Editing a nanobody against a transcription-repair coupling factor

A tryptophan in a loop, between a helix and a strand, marked the site studied on the transcription-repair coupling factor from Chitinophagaceae. All structures and binding outcomes here were computed, and none was measured.

The target, possibly a single domain of the protein: MELKNSFVHHVYFWLKNPESKEDLQKLVEGLQVLSVVKEIKAFHIGKPAPTNREVIDSSYAVSWLNVFETEEDERIYQSHPLHLKFIADYSMLWQKVIVYDSLQF

The starting nanobody: QVQLVESGGGLVQAGGSLRLSCTASGYGFRVYMRAWYRQAPGKERELVAAIYSGGTIIYADSVKGRFTISRDNTKNTVSLQMDSLKPEDTAVYYCNAILTDESERALLNFWGQGTQVTVSS

Predicted starting complex, target first:
């Protein structure tokens, strides 16, 4: 089923301490709280799948996929108090974050 | 390479004031967030205050009305004015920056080494 009328905001996190199961758990819990932001139409919190083709980058710790109806809804999310609090409370866990934003053709 | 240099910690009597300062050096980055965190003995590191690039400020409830975060973007400096200090404010204070790296197109997280603040009764 095709996603329609969508803005996809996909975030990958690298942990400061990649071997820390505790830090991983904390980050996932923070994202679960963040997922209640009403502008988020759908979301997925994931880990690298057990796949190993050369084109696969499995070096990240957590994948945070968000679907918004519009680009404006994503902007509301970015300034949302829950999003700002998530950054402030959990950013000590990560070393790097990469973001891919995409619009429907 | 980005470096964060903190200053201003020390010993102070309860009710007194201190001002912490943290300067970021480096090129090719834009600021997303600057923040102060603290860690008391036997406790987890906790947010004290954060200021986002758009100007939004967040304070921990325990410091609201007593602490003020401010920034000088031309000097890449973030400061924390700490007034009406209490013994409970005793901790190591860490400067934090989340920066956008134009060359890697990523958000990167940087920390200072920490500065001790001790508030005596």
């Amino acid at each position: 089923m095709e996603l329609k009328n969508s803005f996809v905001h996909h975030v990958y996190f690298w942990l400061k301490n990649p071997e820390s199961k505790e830090d991983l758990q904390k980050l996932v819990e923070g994202l679960q709280v963040l997922s209640v932001v009403k502008e988020i139409k759908a979301f997925h919190i994931g880990k690298p799948a057990p796949t190993n083709r050369e084109v696969i980058d499995s070096s990240y710790a957590v994948s945070w996929l968000n679907v918004f109806e519009t680009e404006e809804d994503e902007r509301i999310y970015q300034s949302h108090p829950l999003h700002l609090k998530f950054i402030a409370d959990y950013s000590m866990l990560w070393q790097k974050v990469i973001v891919y934003d995409s619009l429907q053709f | 390479q980005v470096q964060l240099v903190e200053s201003g910690g020390g010993l102070v009597q309860a009710g007194g004031s201190l001002r912490l300062s943290c300067t970021a050096s480096g090129y090719g980055f834009r600021v997303y967030m600057r923040a102060w965190y603290r860690q008391a003995p036997g406790k987890e590191r906790e947010l004290v205050a954060a200021i986002y690039s758009g100007g939004t400020i967040i304070y921990a409830d325990s410091v609201k009305g007593r602490f003020t975060i401010s920034r000088d973007n031309t000097k890449n400096t973030v400061s924390l004015q700490m007034d009406s200090l209490k013994p409970e404010d005793t901790a190591v204070y860490y400067c934090n920056a989340i920066l956008t790296d134009e060359s890697e197109r990523a958000l990167l997280n940087f920390w200072g080494q920490g500065t001790q603040v001790t508030v005596s009764s």

Residues were numbered sequentially along each chain, without an antibody scheme. The tryptophan was target W94. Binder CDR1 and CDR2 met the preceding helix at target L84 and I87, the framework covered target A88, S91 and M92, and CDR3 ran along the strand beginning at target Q95. Each mutant was made from and compared with the reference, the best design up to that point.

The first mutant changed L to F at position 108 in CDR3, and was predicted to bind more loosely than the reference. Both side chains packed against target K96. Binder R105 gained a backbone hydrogen bond with target V99, while binder Y52 lost its bond to the backbone of target A88. The larger ring apparently shifted the interface without finding a new partner itself.

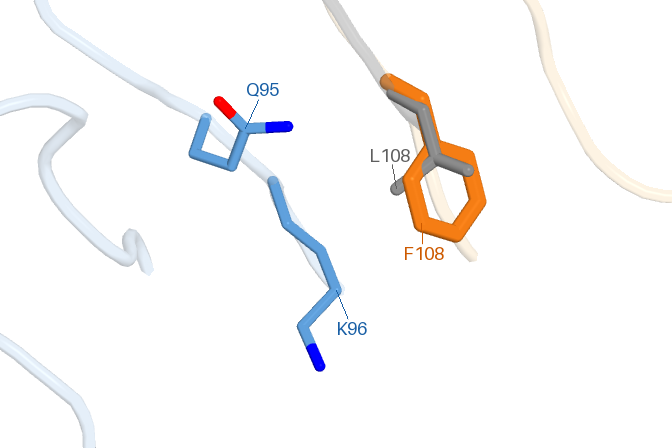
L to F at position 108, with the old side chain gray, the new one orange, and target Q95 and K96 blue. In every panel, a dashed line is a polar contact in that particular model; the text follows the consensus of the predictions, so the two can differ.

With Y to F at position 52 in CDR2, predicted affinity increased. Tyrosine had hydrogen-bonded to the backbone of target L84 and A88; phenylalanine gave up those bonds but still lay against target L84 and I87. Burying a hydroxyl strips it of water, and its bonds may not have repaid that cost. This mutant became the reference.

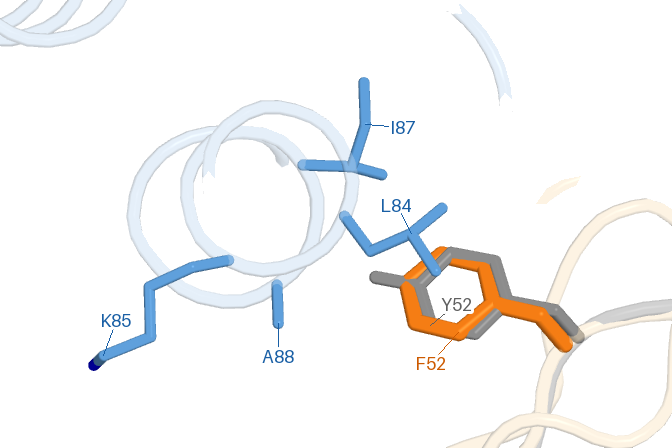
Y to F at position 52, beside target L84, K85, I87 and A88.

The model estimated that Y to N at position 32 in CDR1, together with F to Y at position 52, greatly diminished binding. Both original rings had touched target I87, but the mutant could not be placed reliably. It undid a favorable edit and removed a ring at once, so the blame could not be apportioned.

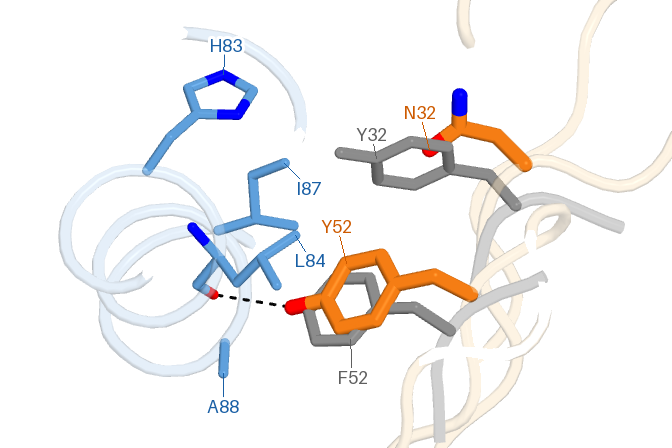
Y to N at position 32 and F to Y at position 52, near target H83, L84, I87 and A88.

Changing F to I at position 52 produced much looser predicted binding. Isoleucine only grazed target L84 and missed I87, and binder Y32 and T56 also lost their hold on the helix. A branched chain seemed a poor substitute for a flat ring here, despite a new salt bridge from binder E104 to target K96.

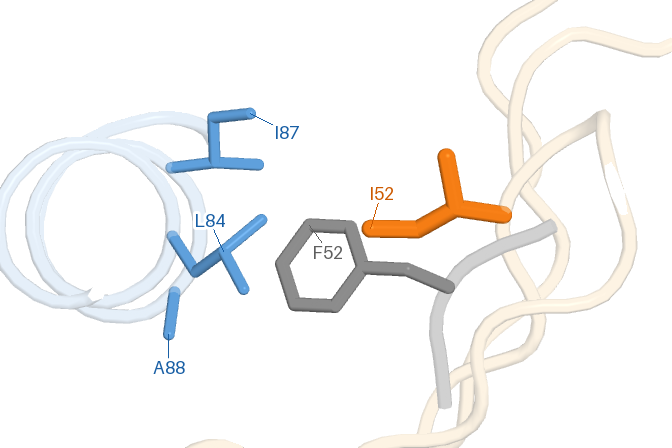
F to I at position 52, with target L84, I87 and A88.

When F to Y at position 52 was paired with N to G at position 109 in CDR3, computed affinity decreased sharply. Binder N109 had hydrogen-bonded to the backbone of target S91. Glycine has no side chain for that bond and makes loops more flexible, but no dependable complex emerged to show what either edit did.

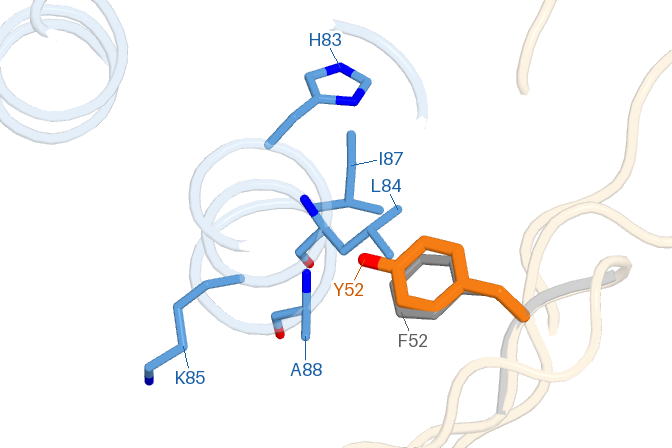
F to Y at position 52, laid onto the earlier pose beside target H83, L84, K85, I87 and A88.

The edit Y to V at position 32 was estimated to weaken binding greatly. Tyrosine had rested against target I87, whereas valine made no lasting contact with the target. It was probably too short to reach the helix from CDR1.

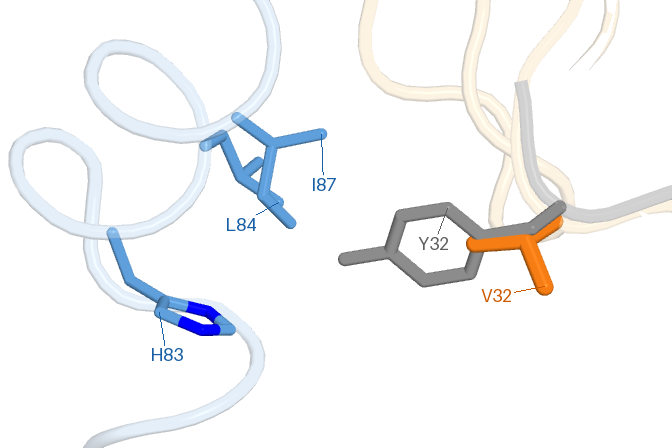
Y to V at position 32, with target H83, L84 and I87.

Two CDR3 edits, D to S at position 101 and N to V at position 109, produced tighter predicted binding than the reference. Position 101 had no stable target contact before or after. At 109, the hydrogen bond to the backbone of target S91 gave way to packing against target W94, and binder L107 gained packing against target V97. Nonpolar contact with the tryptophan was a plausible cause, although neither edit was tested alone. Both were carried forward.

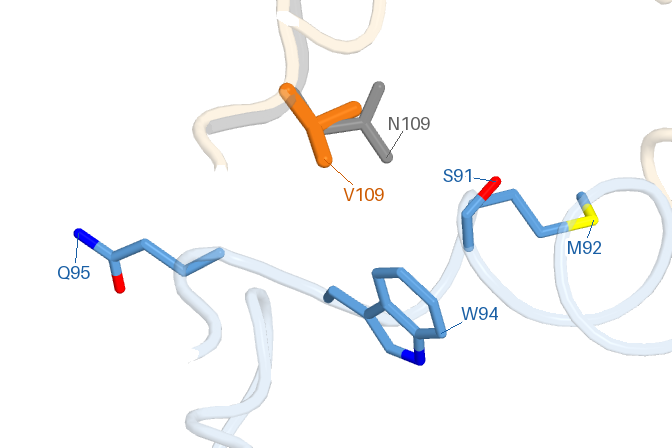
N to V at position 109, among target S91, M92, W94 and Q95.

For F to L at position 52, modelled affinity fell steeply. Leucine still met target L84 but no longer I87, and binder T56 came away from target L84. Binder M33 picked up a contact with target I87, apparently too little to replace a ring spanning both helix residues.

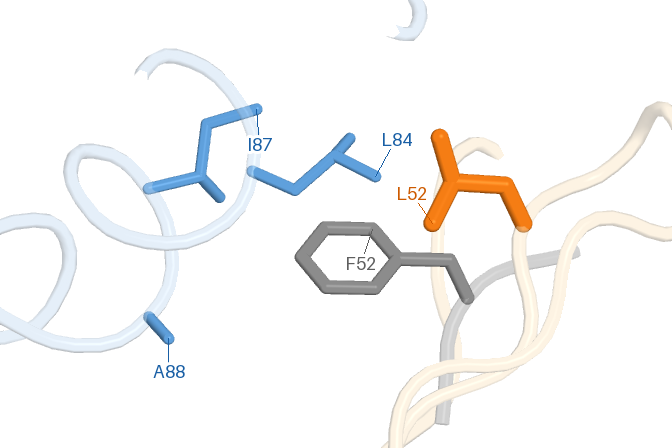
F to L at position 52, facing target L84, I87 and A88.

The model indicated that F to L at position 52 combined with L to A at position 108 strongly reduced binding. The original residues had covered target L84 and I87 on the helix and K96 on the strand. The mutant had no trustworthy bound arrangement, and since leucine at 52 was already very costly alone, the alanine's effect remained unknown.

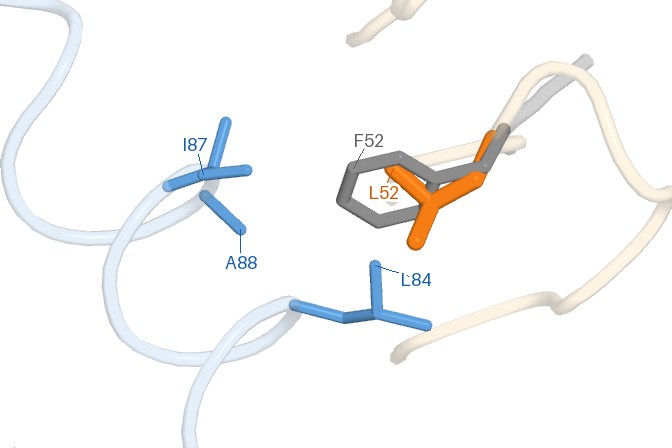
F to L at position 52, superimposed on the earlier pose with target L84, I87 and A88.

Changing I to L at position 58 in CDR2 gave roughly equivalent predicted binding. Isoleucine had packed against target L84, while leucine brushed L84, K85 and A88. Lighter, more scattered contact from an equally large nonpolar side chain seemed a fair exchange. The reference kept isoleucine.

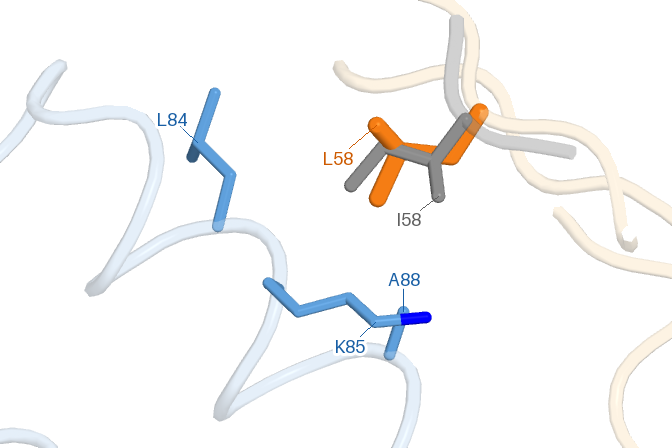
I to L at position 58, beside target L84, K85 and A88.

With A to G at position 50 and I to S at position 58, both in CDR2, expected affinity dropped a long way. Alanine's faint contact with target A88 disappeared, and serine merely skimmed A88 where isoleucine had pressed on target L84. Both edits removed nonpolar surface facing the helix, and either could have contributed.

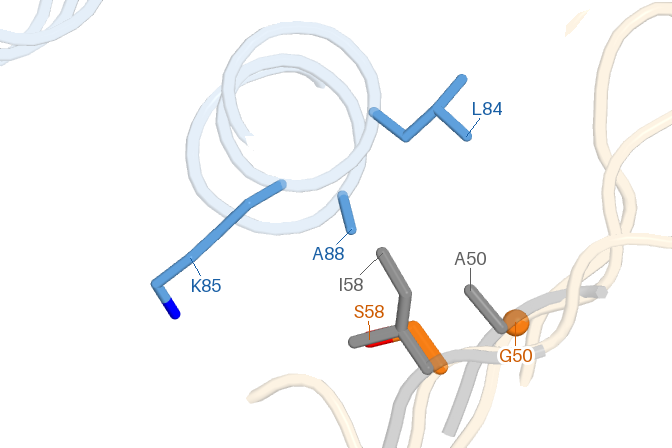
A to G at position 50 and I to S at position 58, with target L84, K85 and A88.

The model estimated that I to D at binder position 98 in CDR3 severely diminished binding. Isoleucine had sat against target S91, and the aspartate mutant could not be positioned with confidence. A charge is expensive to bury without a partner, which may have been the difficulty.

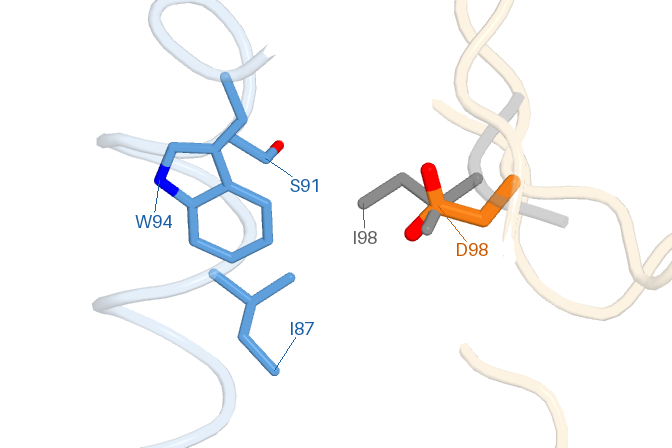
I to D at binder position 98, laid onto the earlier pose near target I87, S91 and W94.

The edit A to I at position 106 in CDR3 produced far looser computed binding. Alanine had fitted against target K96, but isoleucine only brushed target V97 and I98. Binder R105 gained a backbone bond with target V99, and binder R45 approached the like-charged target K16. The added bulk may have displaced the loop along the strand.

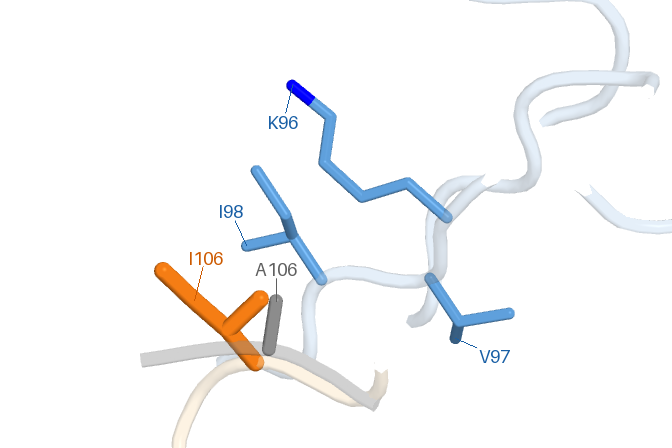
A to I at position 106, alongside target K96, V97 and I98.

After R to E at position 105 in CDR3, predicted affinity decreased greatly. Arginine had lightly touched target V97 and I98; glutamate lightly touched target I98 and V99, and binder A106 lost its packing against target K96. These small contact changes did not explain why reversing the charge cost so much.

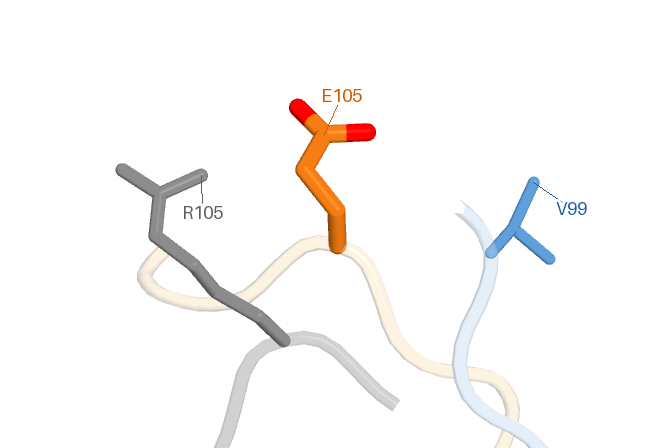
R to E at position 105, near target V99.

By the model's estimate, I to L at binder position 98 boosted binding. Leucine lay against target S91 as isoleucine had, while binder A106 lost its packing against target K96, so the contacts did not account for the gain. Moving the branch point away from the backbone may have eased the fit. This mutant became the reference.

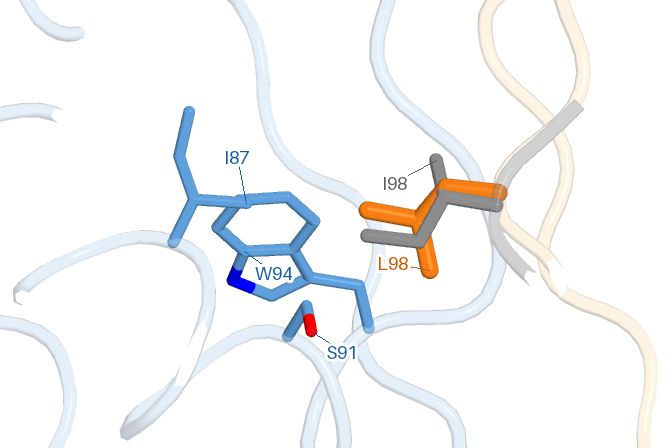
I to L at binder position 98, with target I87, S91 and W94.

Changing V to T at position 109 produced looser predicted binding than the reference. Threonine has nearly valine's shape, with a hydroxyl in place of a methyl group, and it exchanged packing against target W94 for a hydrogen bond to that residue's backbone. Binder A106 regained its contact with target K96. The comparison suggested that nonpolar packing was worth more at 109 than a hydrogen bond, and valine stayed.

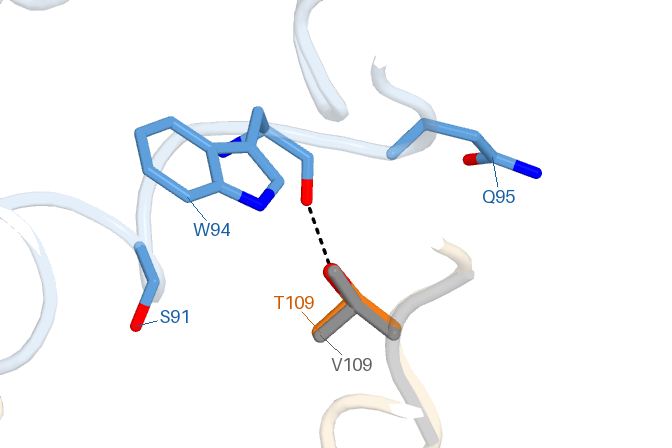
V to T at position 109, beside target S91, W94 and Q95.

The best design overall carried Y to F at position 52, I to L at position 98, D to S at position 101 and N to V at position 109. Its interface was modelled with confidence, and it was predicted to bind far better than the starting nanobody.

Its sequence: QVQLVESGGGLVQAGGSLRLSCTASGYGFRVYMRAWYRQAPGKERELVAAIFSGGTIIYADSVKGRFTISRDNTKNTVSLQMDSLKPEDTAVYYCNALLTSESERALLVFWGQGTQVTVSS

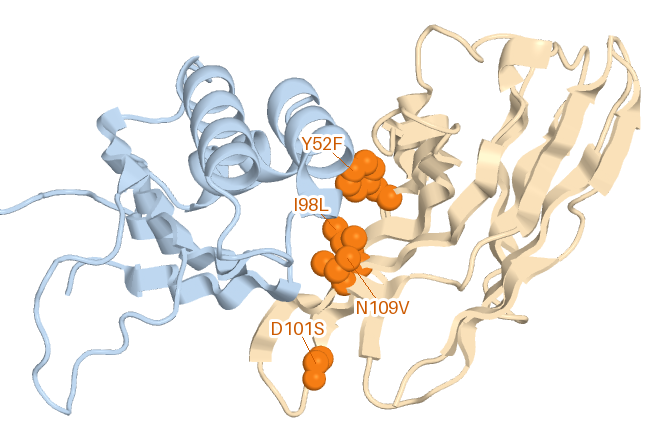
The whole final complex, with the target pale blue, the binder pale orange and the side chains that differ from the start as orange spheres.

The predictions favored a binder that covered the target helix with nonpolar surface and paired its backbone with the adjoining strand. Target L84 and I87 were best served by aromatic rings, tyrosine at binder position 32 and phenylalanine at 52, supported by isoleucine or leucine at 58. Leucine was preferred at binder position 98, against target S91, and valine at 109, against target W94. Binder Y37, L47 and W111 on the helix, the backbone bond from binder L107 to target V97, and the salt bridge from binder E44 to target K26 also carried the interface, although those residues were never varied.

The predictions disfavored aliphatic replacements for either ring, a negative charge at binder position 98 or 105, extra bulk at 106 or 108, and shrinking 50 and 58 together. At both 52 and 109, they preferred a nonpolar side chain that packed to its hydroxyl-bearing counterpart that made hydrogen bonds.